Mutations in a minibinder against a nucleotidyltransferase domain-containing protein

The target was a nucleotidyltransferase domain-containing protein from Ammonifex.

Target sequence: MRVAWKEDKRRKRLLLKELKRIISFCPRLKFKKLYVFGSLVRDEVTAGSDLDLLAVQETELPWLERLEVFFREVQPRVAIDILIYTPEELAELASSRDFVRRILEEGRLVYEEKPEGRS

Starting binder sequence: NEERKIRIAAAVLYLFNKSGSYKQFRQVLKNLGKKYAKKVYKVLKEEGLADEKMDEVFKKFLQ

Folding the sequences together gives this model.
Amino acid sequence: MRVAWKEDKRRKRLLLKELKRIISFCPRLKFKKLYVFGSLVRDEVTAGSDLDLLAVQETELPWLERLEVFFREVQPRVAIDILIYTPEELAELASSRDFVRRILEEGRLVYEEKPEGRS
Amino acid sequence: NEERKIRIAAAVLYLFNKSGSYKQFRQVLKNLGKKYAKKVYKVLKEEGLADEKMDEVFKKFLQ
Repeated sequence: MRVAWKEDKRRKRLLLKELKRIISFCPRLKFKKLYVFGSLVRDEVTAGSDLDLLAVQETELPWLERLEVFFREVQPRVAIDILIYTPEELAELASSRDFVRRILEEGRLVYEEKPEGRS
Repeated sequence: NEERKIRIAAAVLYLFNKSGSYKQFRQVLKNLGKKYAKKVYKVLKEEGLADEKMDEVFKKFLQ
């Protein structure tokens, strides 16, 4: 019990550290938004927990190449489960998929691109 | 073309294995389907990039 609790707390710290590091990549990756969801948001992290992410990116790349770029650039240090959608794809999926809608409702927005529009 | 798609998939699956991202690994295999997964696995083995953990994941998916 005490050992398992200590391992869960260590995992949570590792996931939070990696999340902070990944946020610093978002401008270079041209992510418009990044959400975290899953066990980290629910404060239910265990030793086996992944870092669950949903990113919004304007891109012409097929979905698999988006993942390749992300993993190649970031070189994650923890297990990641990331969804990378365009704004158009996300709008459709949020209306048609309960899973995606729940991520947007229950997830935490942790990065948002600042508008470049200035007068 | 098809050869490039297979090599991209092999590269990303190798990176998933290195980070321990096995939920993502299985999701990509499902999207590729067994035909393409077999081709990707062959490339990984030929390049010497398939380790015991990767073999376990592929074996379970392809059975």

All structures and outcomes described here were computed, and none was measured in an experiment.

1. The first design introduced S19A into helix 1 of the starting binder, where the serine lay against target P76 and shared a backbone hydrogen bond with target A79. The predicted effect was negative. Alanine touched target F71 instead, and binder V12 lost target L67, while binder K23 exchanged contact with target D50 for a salt bridge to D81. The serine hydroxyl may help to position this end of the helix.

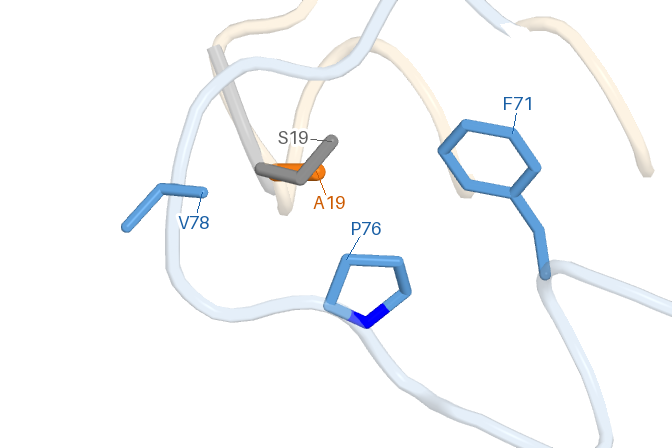
S19A near target F71, P76 and V78, with the old side chain in gray, the new one in orange and target residues in blue. Each close-up shows one of several predicted models, with close polar atoms joined by dashes; the description keeps to bonds found in a majority of the models.

2. F16Y added a hydroxyl to a helix 1 ring that rested on target L67 and F71. Predicted affinity fell sharply relative to the start, and the binder could not be placed reliably. A likely reason is the cost of burying a polar group against these nonpolar residues.

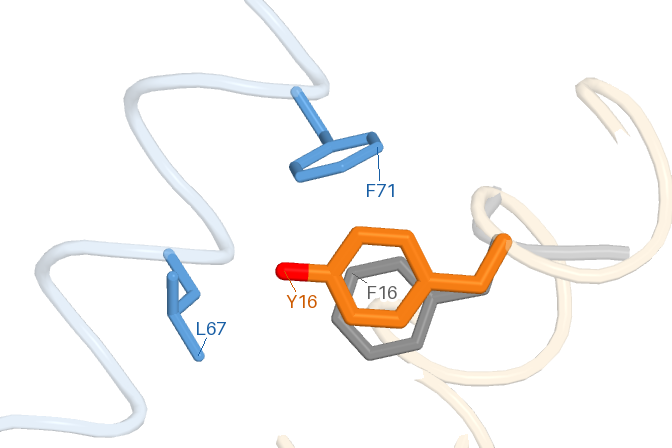
F16Y overlaid on the starting pose, with target L67 and F71.

3. V12D+F16Y combined that tyrosine with an aspartate one turn earlier, where valine had contacted target L64, L67 and E68. The pair was predicted to impair binding severely, and no dependable arrangement emerged. Aspartate would plausibly suit neither the leucines nor the glutamate, but F16Y alone had already caused a large loss.

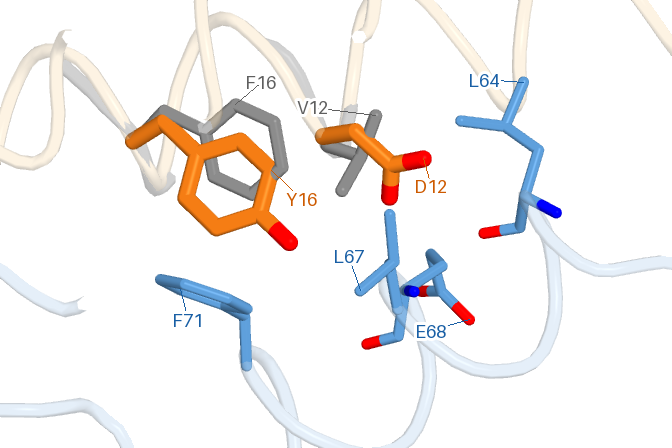
V12D+F16Y overlaid on the starting pose, with target L64, L67, E68 and F71.

4. F16E+G20F replaced the ring facing target L67 and F71 with an acid and enlarged a loop glycine that grazed target A79. Predicted affinity was far lower than at the start, and the binding mode was uncertain. A charge in the hydrophobic patch, a distorted loop or both could have been responsible.

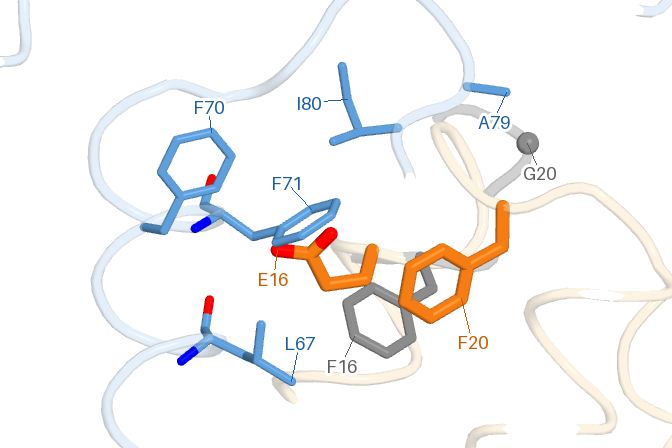
F16E+G20F overlaid on the starting pose, with target L67, F70, F71, A79 and I80.

5. I8R+V28L altered both helices: binder I8 in helix 1 touched target E65 and E68, and V28 in helix 2 touched target W63 and L64. Predicted affinity was essentially unchanged, so the starting design remained the current lead. Arginine formed salt bridges with both glutamates, leucine kept the valine's partners, and binder K18 gained a hydrogen bond to target Q75. However, binder V12 and F16 both lost target L67, which may have offset these gains.

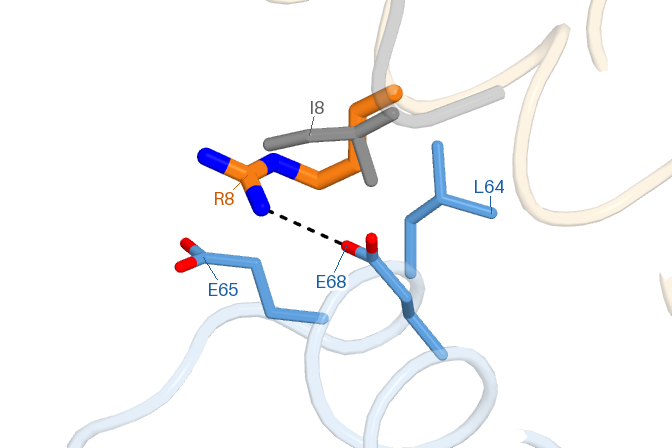
I8R with target L64, E65 and E68.

6. Q24E changed a helix 2 glutamine that lay against target D81 and I82 and hydrogen-bonded to the I82 backbone. The predicted effect was strongly negative, with no trustworthy placement of the binder. Glutamate is similar in shape, but it lacks the amide's hydrogen-bond donor and would bring a negative charge close to target D81. Either difference could explain the loss.

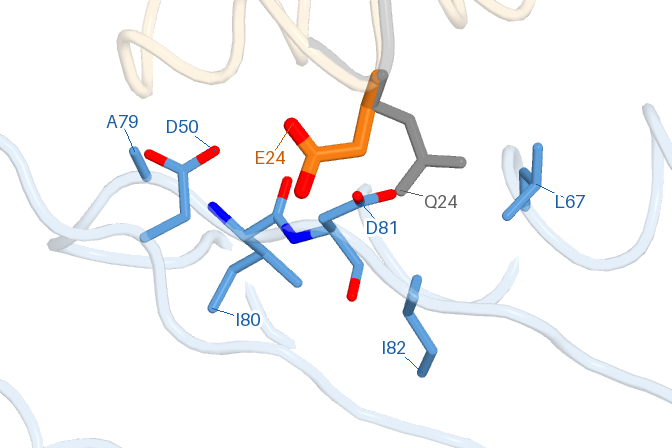
Q24E overlaid on the starting pose, with target D50, L67, A79, I80, D81 and I82.

7. L15Y+S19F put aromatic rings into helix 1, where L15 contacted target F71 and R72, and S19 contacted target P76 and A79. This design was far inferior to the current lead by the score. Tyrosine kept F71 and hydrogen-bonded to target Q75 but lost R72; phenylalanine touched F71 and P76 without the backbone bond to A79. Binder S21 also lost target F71, suggesting that the added bulk displaced the adjoining loop.

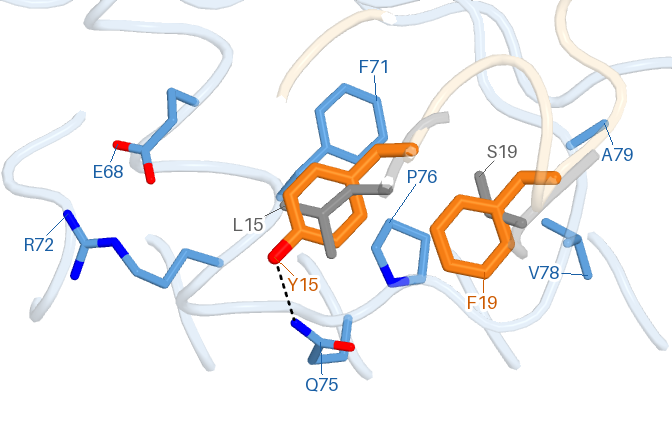
L15Y+S19F with target E68, F71, R72, Q75, P76, V78 and A79.

8. F16A+N31Y removed the helix 1 ring from target L67 and F71 and added a ring in helix 2, where asparagine touched target W63. Predicted affinity rose, and this design became the current lead. Alanine retained F71, while tyrosine reached both W63 and target L64. Binder Q24 gave up target D81 and gained L67 and F71, and binder Q27 formed a hydrogen bond to D81. The smaller residue may have let helix 2 settle closer, and the tyrosine may have covered more nonpolar surface, but neither mutation was tested alone.

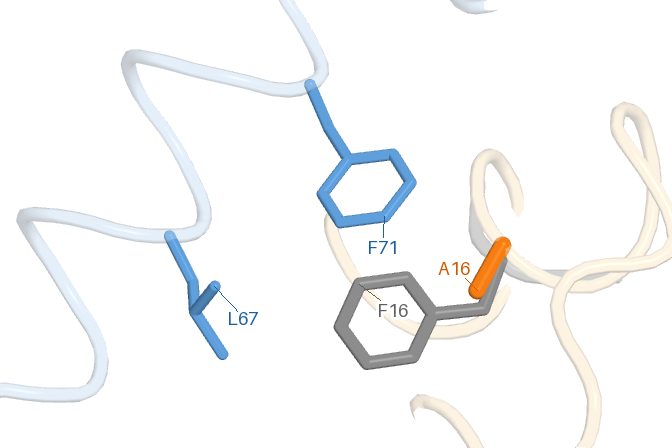
F16A with target L67 and F71.

9. A16L+S21R was made in the new lead. Binder A16 touched target F71, while S21, in the loop, sat against target F71 and I80 and hydrogen-bonded to the I80 backbone. Predicted affinity fell steeply, and the complex could not be modelled with confidence. Arginine may have been too long for the serine's site, although a cost from the branched leucine could not be excluded.

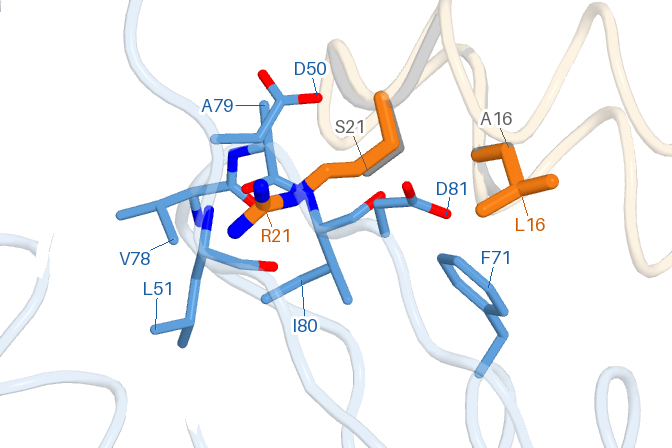
A16L+S21R overlaid on the lead's pose, with target D50, L51, F71, V78, A79, I80 and D81.

10. S19A was tested again, now alongside F16A+N31Y, with the serine still contacting target P76 and the A79 backbone. The mutation was predicted to impair binding. This time alanine preserved both interactions, but binder S21 lost target F71. Loss of the backbone bond therefore could not explain both S19A results; a subtler influence of serine on the neighboring loop might.

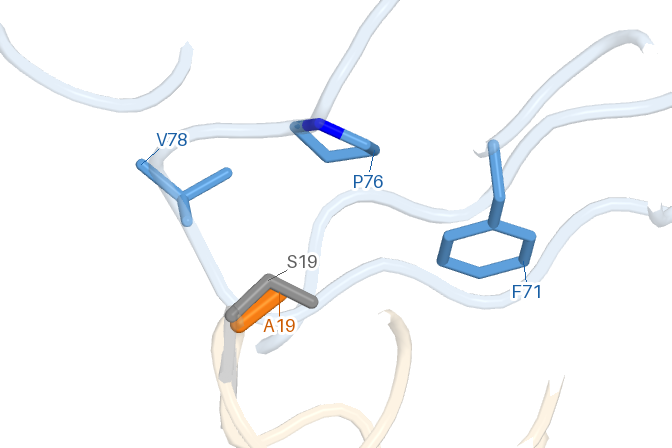
S19A with target F71, P76 and V78.

11. A16W+L32Y enlarged the helix 1 alanine beside target F71 and a helix 2 leucine that only brushed target L64. Predicted affinity was much lower than for the current lead, and no reliable contacts could be assigned. Tryptophan may have overfilled the space beside F71, but its effect was not separated from that of the tyrosine.

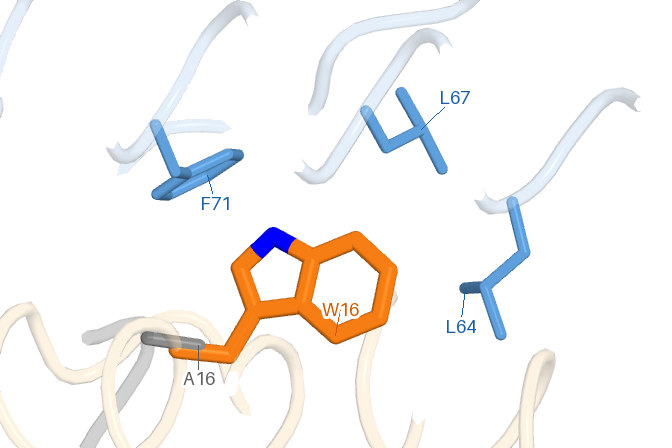
A16W with target L64, L67 and F71.

12. G20L gave a side chain to the loop glycine, which had only marginal contact with target A79. The predicted effect was large and negative, leaving the binder's position unresolved. Both designs that replaced this glycine fared very poorly, suggesting that the loop needs its backbone flexibility or has no room for a bulky group.

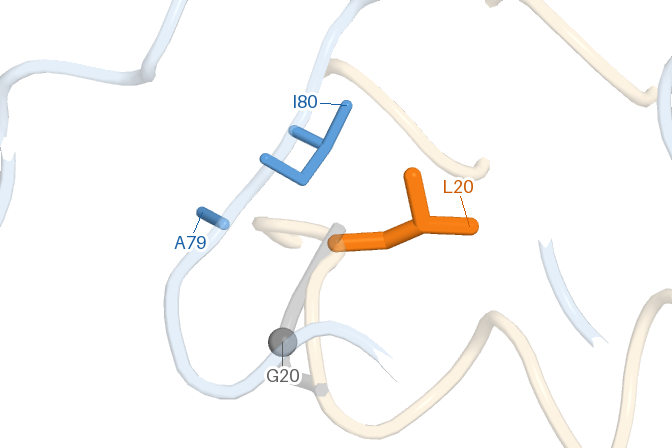
G20L overlaid on the lead's pose, with target A79 and I80.

13. Q27R replaced the helix 2 glutamine that hydrogen-bonded to target D81. The mutation was predicted to improve binding and was carried forward with F16A+N31Y as the current lead. Arginine formed a salt bridge with D81 and lay against target W63 and L83, while binder Q24 regained contact with D81. The benefit probably came from pairing a complementary charge with a chain long enough to reach the nearby nonpolar surface.

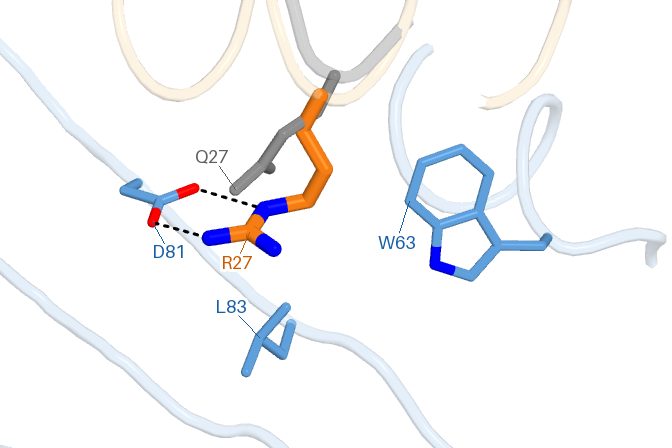
Q27R with target W63, D81 and L83.

14. I8V shortened a helix 1 side chain that contacted target L64, E65 and E68. The predicted effect was neutral, and the mutation was not retained. Valine reached the same residues, so the extra carbon of isoleucine appeared to contribute little.

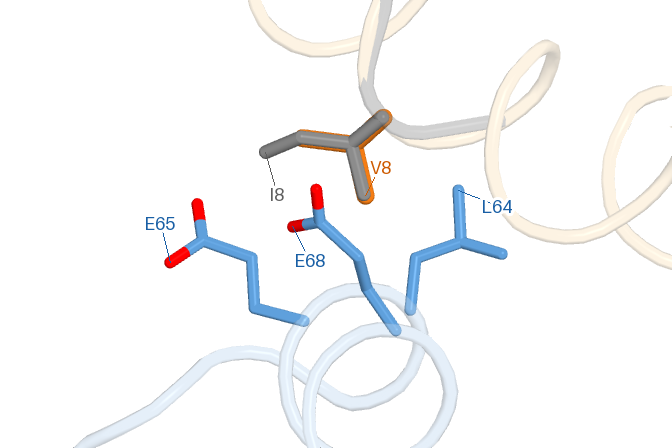
I8V with target L64, E65 and E68.

15. K5I made a residue early in helix 1 hydrophobic, at a site where lysine scarcely reached target L64. Predicted affinity stayed about level, and the current lead was kept. Isoleucine made similarly faint contact, suggesting that this position was too peripheral to gain from a nonpolar side chain.

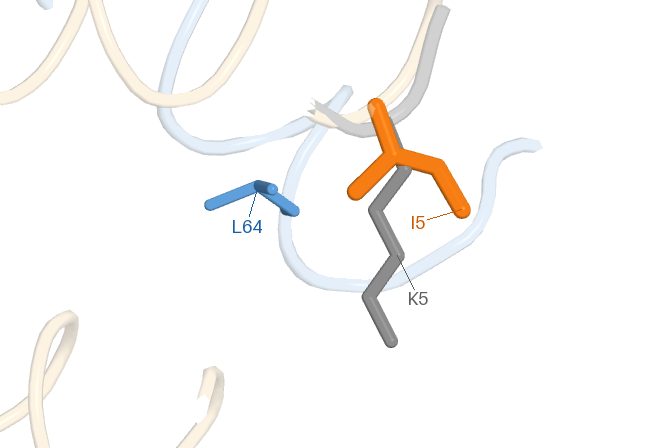
K5I with target L64.

16. A16M lengthened the helix 1 alanine that faced target F71. The design was comparable to the current lead by the score and did not replace it. Methionine touched target L67 as well as F71, binder V12 gained F71, and binder K23 formed a salt bridge with target D81. A flexible nonpolar chain apparently fitted here, though the added contacts did not explain the lack of a gain.

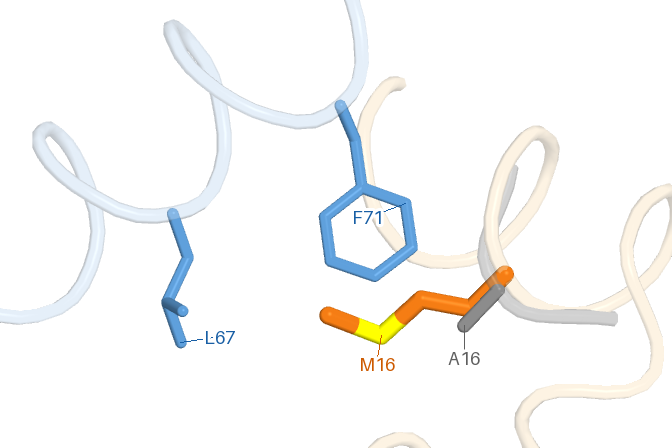
A16M with target L67 and F71.

17. L15F+S21V changed the helix 1 leucine lying against target F71 and R72, and the loop serine that touched F71 and bonded to the target I80 backbone. Predicted affinity fell greatly. Phenylalanine kept the leucine's partners, whereas valine touched target A79 and I80 but lost F71 and the hydrogen bond. Binder A16, S19 and Q24 also lost target F71, P76 and D81, respectively. Removal of the serine hydroxyl was a plausible cause, but the larger ring may also have shifted the interface.

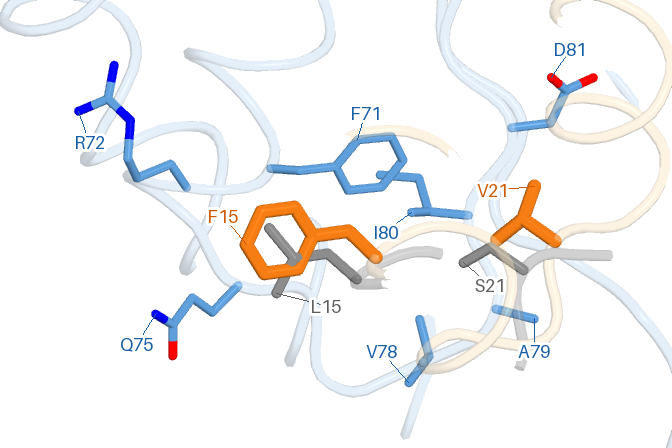
L15F+S21V with target F71, R72, Q75, V78, A79, I80 and D81.

18. R4N replaced an arginine near the start of helix 1 that formed a salt bridge with target E65. There was no appreciable change in predicted affinity, and the current lead stood. Asparagine hardly reached E65, so the salt bridge seemed dispensable, perhaps because water competes for charged groups at the edge of an interface.

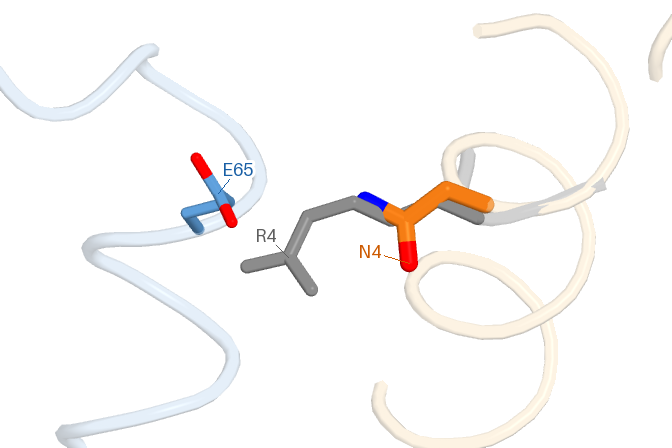
R4N with target E65.

19. Q24N shortened the helix 2 amide that contacted target L67, F71 and D81 and hydrogen-bonded to the target I82 backbone. Predicted affinity was about the same, and glutamine was kept. Asparagine lost L67 but touched F71, D81 and I82 and preserved the hydrogen bond. Together with Q24E in the starting design, this suggested that a neutral amide mattered more than chain length.

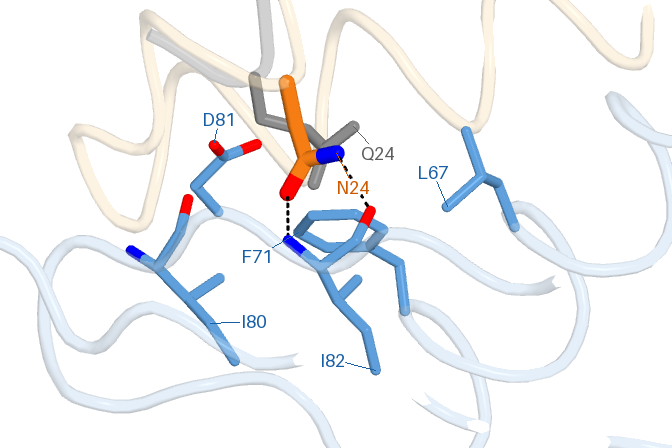
Q24N with target L67, F71, I80, D81 and I82.

The best design overall was design 13, carrying F16A+Q27R+N31Y. Its predicted affinity was far higher than that of the starting binder, and its interface was modelled with confidence.

Final binder sequence: NEERKIRIAAAVLYLANKSGSYKQFRRVLKYLGKKYAKKVYKVLKEEGLADEKMDEVFKKFLQ

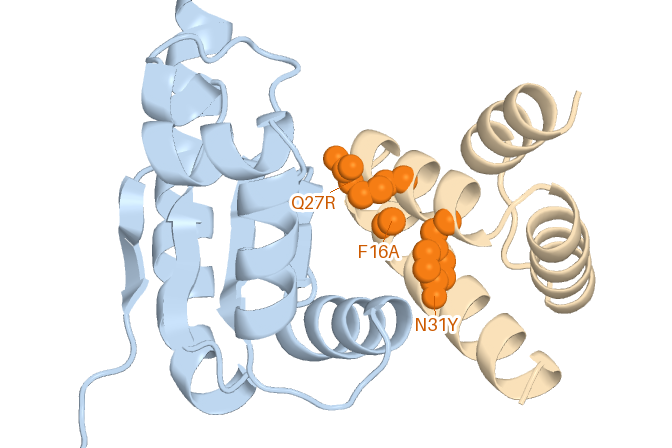
The whole final complex, with the target in pale blue, the binder in pale orange and the side chains changed by F16A+Q27R+N31Y as orange spheres.

The predictions favored a binder that covers target W63, L64, L67 and F71 with nonpolar surface, supplied by binder I8, V12, L15, A16, V28 and Y31. Alanine or methionine served at position 16, and tyrosine at 31 was favorable as a pair with F16A. They also favored hydrogen bonds to the target backbone at A79, I80 and I82, made by the binder with serines at 19 and 21 and a neutral amide at 24. Arginine at binder position 27, matched to target D81, gave the only gain traceable to a single mutation. Binder positions 4, 5 and 8 were tolerant, and designs that added or removed salt bridges at that end of helix 1 fared about the same.

The predictions argued against tyrosine at binder position 16, alanine at 19, a bulky replacement for G20 and an acid at 24. Acids at 12 or 16, aromatic rings at 15 or 19, leucine or tryptophan at 16, tyrosine at 32 and replacements of S21 also warrant caution, although each appeared only in a poorly ranked design with a second mutation.